# Nanobody substitutions against a streptococcal bacteriocin immunity protein

Target, a bacteriocin immunity protein from Streptococcus: MNKECHSLYRQIQLSYGNAGIRENEELSQMLLTASNQLIRSENVSLVAARLNRQLDLYLASHALKLPQAMLVLKQKLQVEAQNYRVAKVPSVMLTLFGFGKK

Starting nanobody (both chains are numbered sequentially): QVQLVESGGGLVQAGGSLRLSCAASRRTFSIQTMAWFRQAPGKEREFVAKIDLGDDSTTYGDSVKGRFTISRDKGKNTVYLQMDSLKPEDTAVYYCAASRFKYIDPEDPSNYYWGQGTQVTVSS

Modelled complex:
Amino acid sequence: MNKECHSLYRQIQLSYGNAGIRENEELSQMLLTASNQLIRSENVSLVAARLNRQLDLYLASHALKLPQAMLVLKQKLQVEAQNYRVAKVPSVMLTLFGFGKK
Amino acid sequence: QVQLVESGGGLVQAGGSLRLSCAASRRTFSIQTMAWFRQAPGKEREFVAKIDLGDDSTTYGDSVKGRFTISRDKGKNTVYLQMDSLKPEDTAVYYCAASRFKYIDPEDPSNYYWGQGTQVTVSS
């Protein structure tokens, strides 16, 4: 796993270690899924963009509330996601969304 | 929440063998890694062994390498620690641990679910 993926993986683990997060299955499953996607894809910007979008949807459905342990992660996701470009989305989305089998 | 139950601890003479077991007391979801740690009186918790449940790859602590073997039952949520050539220095409470992550830092216990521990005492 490349250095940037390893860094995000460690932040995901740190956030998951918070007891409030571990008891929230919706958030826990998002973090676990993202961790497996980092291993399979080695594409930090894609995984960060996906997880950041999921957290945005979570905030919208939970009165804009996010546990403190997740705020640090969200900031890191925003930084890592900035390299994921819309102009590449048609081709990249087909590759990335069909990628999970490898 | 994951619940882990250790068994198989006890008193054994130096040079002897013991086999520890660890089982989930209820169904667990997506456990990817199981491990053993130990803690002797007055010492910090020490990593003993871990096994990846996806590919059965194993890692051992330096102090037990070559003497201890971690294994699991295929298709079950049960992990074993075979301890051979036991020494008085192996005396400790042995803890089973489980993680939903594939990769974990053995030095970071916050990513593990923990059992209650089982005592192993090795007499000289």

All structures and outcomes here are model predictions, and none has been checked by experiment.

## Y113N

What happens when Y113, in the nanobody's CDR3, becomes asparagine?

Result: Predicted binding is weaker than for the starting design, which remains the baseline. The tyrosine hydrogen-bonds to target Y16 and rests against target R22. Asparagine loses the bond and only grazes R22, probably because it is shorter and has no broad ring to lay against the arginine.

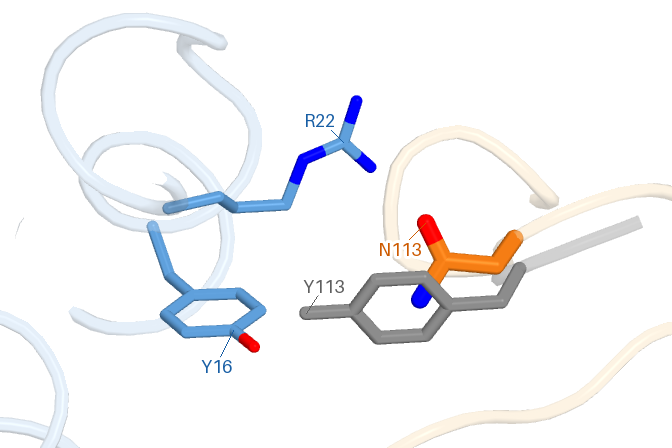
Y113N beside target Y16 and R22, with the old side chain in gray, the new one in orange and target residues in blue. The close-ups each come from a single predicted structure, whose polar contacts are dashed; the description keeps to bonds found in a majority of the models.

## Y103D

How does aspartate fare in place of Y103 in CDR3?

Result: The substitution is predicted to destabilize the complex severely and is dropped. In the baseline, Y103 packs against target Y9 and I39, while its backbone hydrogen-bonds to target Y9 and Q13. The variant has no reliable pose. Although aspartate could in principle make the same backbone bonds, the ring may be needed to hold that backbone in place.

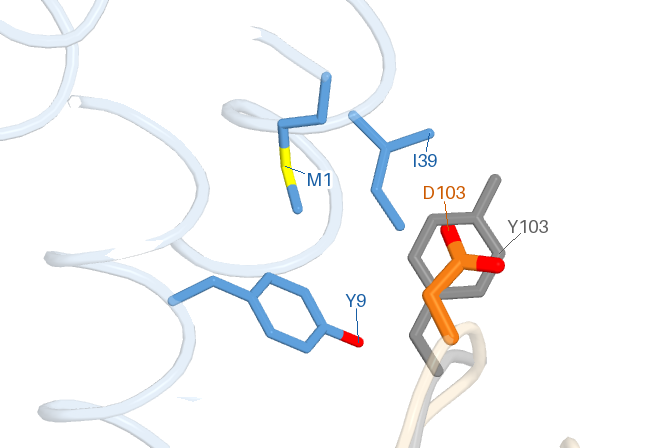
Y103D laid onto the baseline pose, with target M1, Y9 and I39.

## R100H

What is the effect of exchanging R100 in CDR3 for histidine?

Result: This variant outperforms the baseline in silico and replaces it. Arginine forms a salt bridge with target E25 and packs against target L32. Histidine gives up the salt bridge but keeps the L32 contact, and F29 in the nanobody's CDR1 now settles against target Q29 and L32. The more compact side chain may make room for this packing, which could be worth more than a charge pair competing with water.

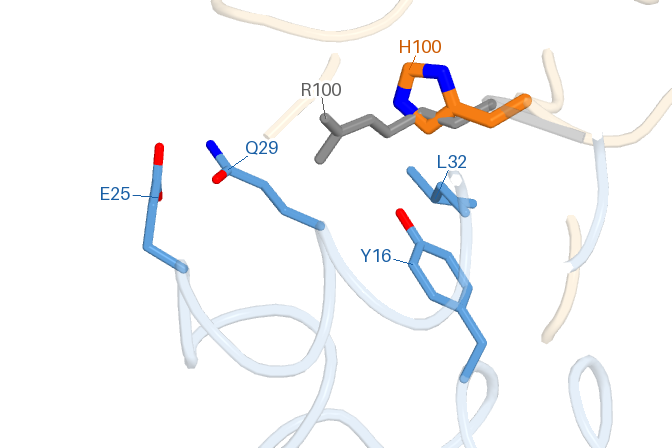
R100H with target Y16, E25, Q29 and L32.

## Y113S

With H100 in place, what does serine do at nanobody position 113?

Result: Y113S is expected to reduce affinity sharply and is not kept. The tyrosine's contacts with target Y16 and R22 give way to no lasting contact at all, and the hydrogen bond from Q32 in CDR1 to target N36 also disappears. Serine has a hydroxyl too, but presumably holds it too close to the backbone to reach Y16.

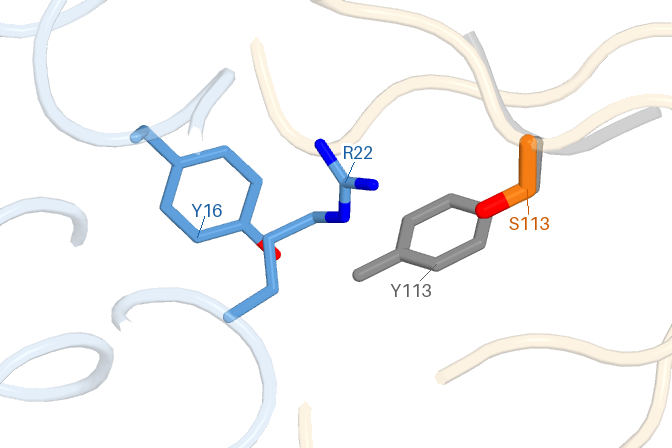
Y113S with target Y16 and R22.

## Y112R

How does the complex respond to arginine in place of Y112 in CDR3?

Result: Predicted binding is much weaker, so the baseline stands. Y112 only brushes target R22, and arginine finds no stable partner. The wider interface shifts: nanobody H100, K102 and Y103 gain packing against target Y16, N36 and H6, respectively. Meanwhile, nanobody F29 leaves target Q29 and L32, and Y103 leaves target I39. The aromatic ring may support the loop's shape, and a positive charge near R22 may also be unwelcome.

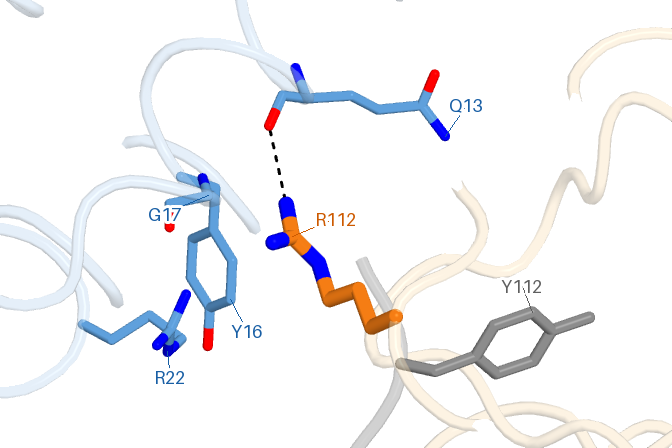
Y112R with target Q13, Y16, G17 and R22.

## F101I

What follows from changing F101 in CDR3 to isoleucine?

Result: The variant underperforms by a wide margin in silico and is set aside. F101 nestles among target Y9, I12, Q13, Y16, L32 and S35, a largely hydrophobic pocket formed by helices. With isoleucine, no dependable pose emerges. Hydrophobicity alone seems insufficient, since a shorter, branched side chain is unlikely to fill the space that a flat ring does.

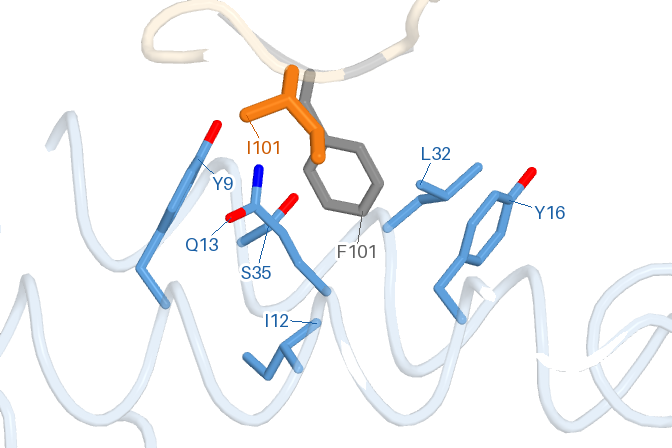
F101I laid onto the baseline pose, with target Y9, I12, Q13, Y16, L32 and S35.

## Y113E

How does glutamate compare with tyrosine at nanobody position 113?

Result: Y113E is predicted to destabilize the complex and is not carried forward. Glutamate preserves the hydrogen bond to target Y16 but loses the packing against target R22. Elsewhere, nanobody Q1 meets R22, nanobody R26 forms a salt bridge with target E25, and nanobody R27 bonds to the E25 backbone. However, nanobody F101 loses target L32, and Y103 loses its backbone bonds to target Y9 and Q13. The peripheral gains apparently cannot pay for a loosened core.

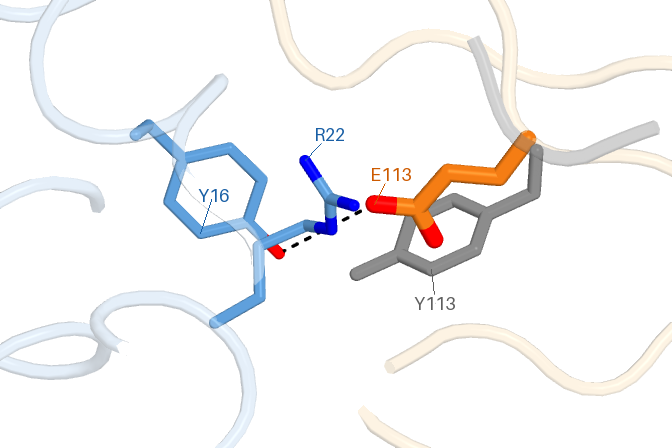
Y113E with target Y16 and R22.

## F101T

What does threonine at nanobody position 101 do to predicted binding?

Result: A large drop in affinity is expected, and F101 stays. The phenylalanine's packing in the pocket between target Y9, Y16 and L32 is replaced by an uncertain pose. Threonine is branched like isoleucine but smaller and more polar, so it probably leaves much of the pocket empty.

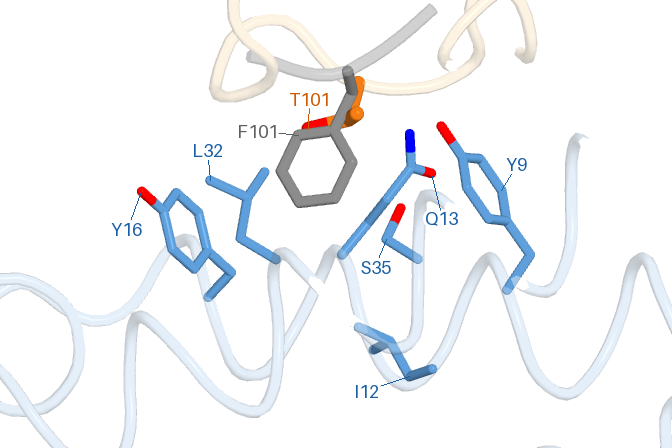
F101T with target Y9, I12, Q13, Y16, L32 and S35.

## Y103P

What happens if nanobody Y103 becomes proline?

Result: Predicted binding is far weaker, and the substitution is discarded. In the current baseline, Y103 lies against target M1, Y9 and I39, with backbone bonds to target Y9 and Q13. The variant cannot be placed with confidence. Like aspartate, proline lacks the aromatic surface. It also removes the backbone NH and restricts the loop's geometry, which may compound the loss.

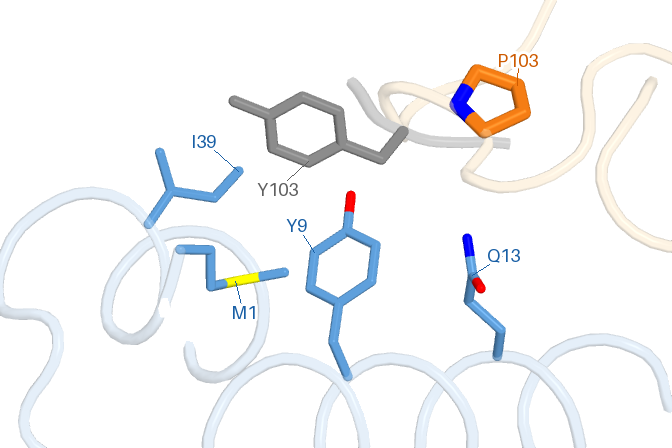
Y103P laid onto the baseline pose, with target M1, Y9, Q13 and I39.

## N111Y

How does the design fare with tyrosine instead of N111 in CDR3?

Result: N111Y is predicted to destabilize the complex substantially, so asparagine is retained. N111 packs against target Q13, and tyrosine extends that contact to target G17. At the same time, nanobody Y103 loses its backbone bonds to target Y9 and Q13 and its packing against target I39. The bulkier ring may lever the loop away from these more valuable contacts.

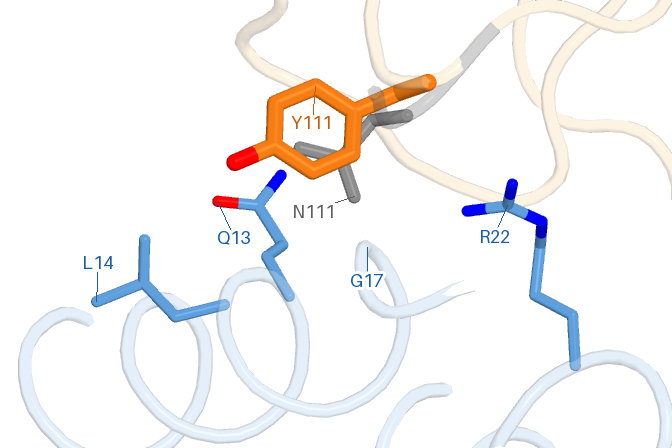
N111Y with target Q13, L14, G17 and R22.

## I104S

What is the effect of replacing I104 in CDR3 with serine?

Result: The variant underperforms in silico and is not adopted. Both side chains make only glancing contact with target Q13, and the variant even adds a salt bridge between nanobody D108 and target R10. These contacts do not explain the decline. One possibility is that a hydrophobic residue here helps organize the loop itself.

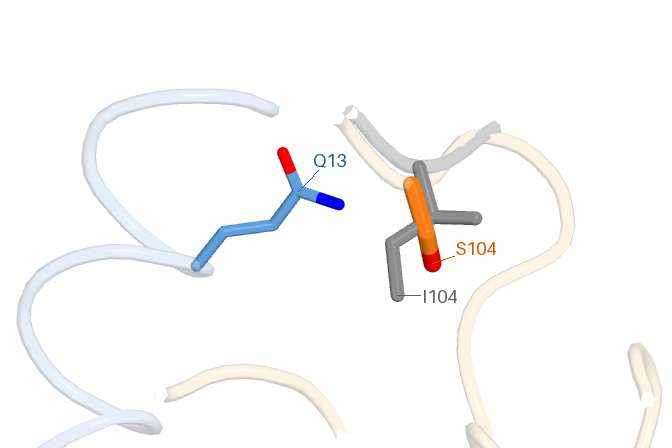
I104S with target Q13.

## F101Y

What comes of putting tyrosine at nanobody position 101?

Result: This substitution is expected to reduce affinity greatly, leaving the baseline unchanged. Phenylalanine fits the pocket lined by target I12, L32 and their neighbors, whereas tyrosine yields no trustworthy pose. The only difference is a hydroxyl, which may clash or be buried without a partner. Together with isoleucine and threonine, this suggests a pocket selective for both shape and nonpolar character.

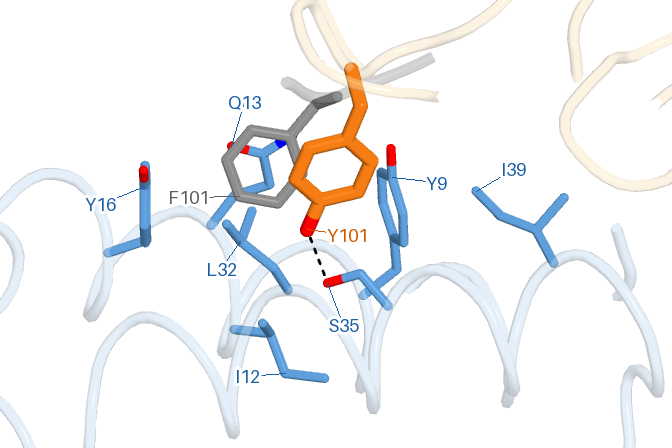
F101Y with target Y9, I12, Q13, Y16, L32, S35 and I39.

## Y113V

How does valine perform at nanobody position 113?

Result: It falls far short of the baseline in silico and is dropped. The hydrogen bond to target Y16 and the packing against target R22 both vanish, with no persistent contact in their place. Valine has no polar group for the former and probably too little reach for the latter.

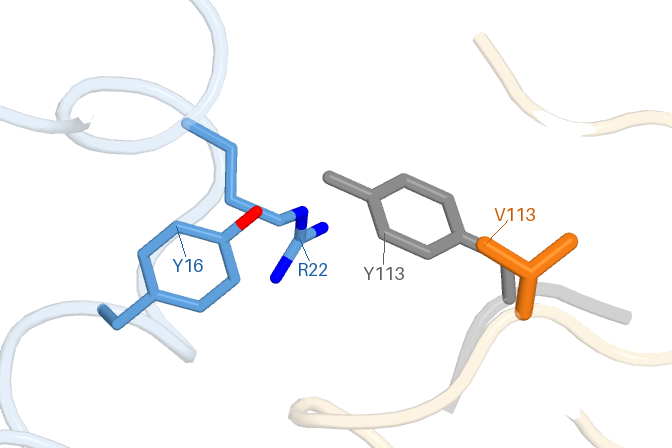
Y113V with target Y16 and R22.

## Y112F

What happens when nanobody Y112 becomes phenylalanine?

Result: Y112F is expected to enhance affinity and joins R100H in the baseline. Where tyrosine only skims target R22, phenylalanine hydrogen-bonds to it through its backbone. Neighboring N111 also gains a bond to the backbone of target G17. Since F112 bonds through its main chain, the benefit is probably indirect: keeping the ring, which arginine lacks, while shedding the hydroxyl may seat the loop better.

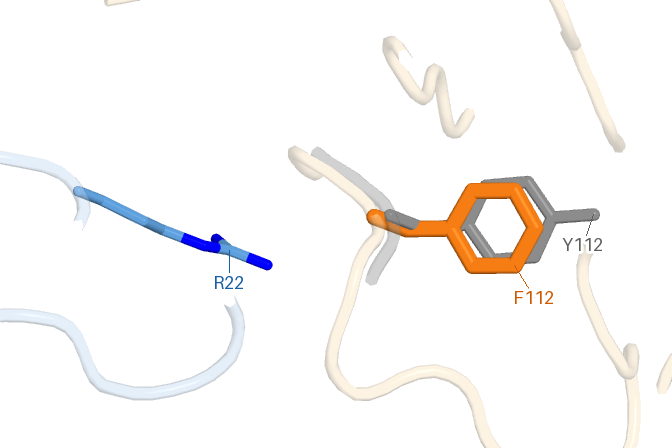
Y112F with target R22.

## Y113R

On the R100H/Y112F baseline, what does arginine do at position 113?

Result: Severe destabilization of the complex is predicted, and Y113 is kept. Instead of bonding to target Y16 and packing against target R22, the new side chain brings its positive charge close to that of R22. Nanobody N111 also loses its bonds to the backbone of target Q13 and G17. Repulsion likely adds to the cost of losing the tyrosine.

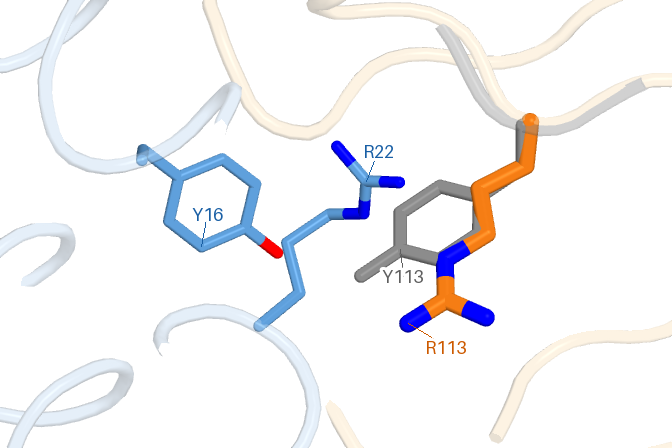
Y113R with target Y16 and R22.

## I104V

How does valine compare with isoleucine at nanobody position 104?

Result: Predicted binding is essentially unchanged, and the baseline keeps I104. Either residue only grazes target Q13. The bond from nanobody N111 to the backbone of target G17 is lost at no evident cost. Unlike serine, valine is branched and hydrophobic, consistent with a role in supporting the loop.

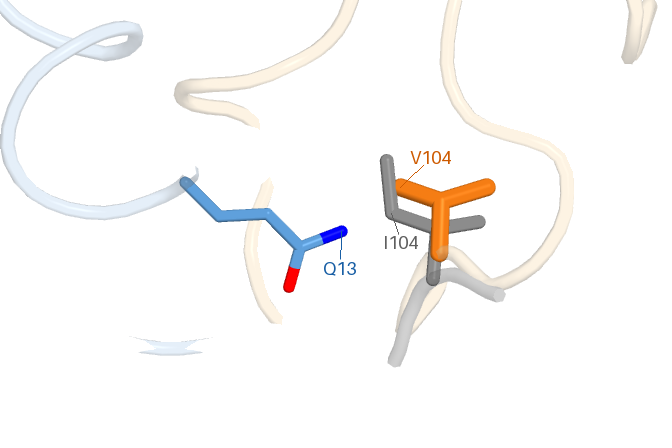
I104V with target Q13.

## S110G

What is the effect of changing S110 in CDR3 to glycine?

Result: The variant performs on a par with the baseline in silico and is not carried forward. Serine and glycine both hydrogen-bond to target R22 through their backbone, which probably explains why removing the side chain matters so little.

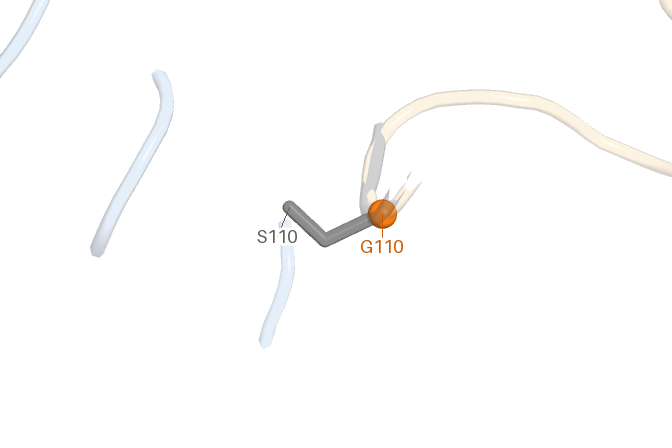
S110G, with no target residue close enough to be drawn.

## The final design

The best design overall is R100H/Y112F. Its interface is modelled with confidence, and its predicted binding is much stronger than that of the starting nanobody.

Final sequence: QVQLVESGGGLVQAGGSLRLSCAASRRTFSIQTMAWFRQAPGKEREFVAKIDLGDDSTTYGDSVKGRFTISRDKGKNTVYLQMDSLKPEDTAVYYCAASHFKYIDPEDPSNFYWGQGTQVTVSS

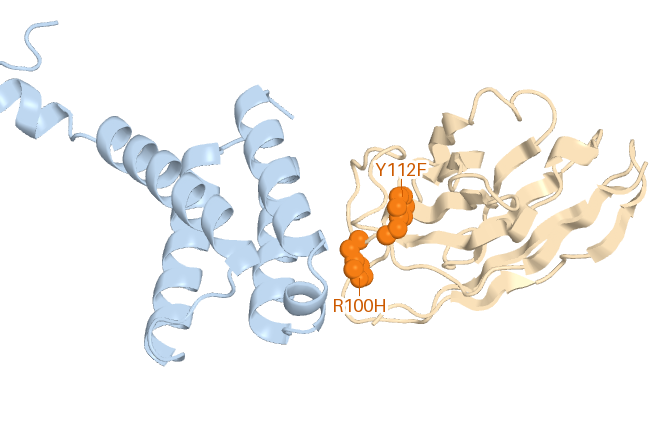
The whole final complex, with the target in pale blue, the nanobody in pale orange and the side chains that differ from the start as orange spheres.

## What this target wants from a binder

The predictions favor an interface carried by aromatic residues in CDR3. Position 101 calls for phenylalanine in the pocket of target Y9, I12, Q13, Y16, L32 and S35. Position 103 does best with tyrosine against target M1, Y9 and I39, its backbone bonded to Y9 and Q13. At 113, tyrosine both bonds to target Y16 and packs against target R22, a combination that no tested replacement matches.

Around this core, the models prefer histidine to arginine at 100, with nanobody F29 packed against target Q29, L32 and T33. They also favor phenylalanine at 112, asparagine over tyrosine at 111, and a branched hydrophobic residue at 104. Position 110 tolerates serine or glycine.

The predictions argue against shrinking the rings at 101, 103 and 113, adding a hydroxyl at 101, adding bulk at 111, or placing arginine at 112 or 113 near target R22. Extra contacts at the edge, even salt bridges, are not expected to compensate for disturbing F101 and Y103.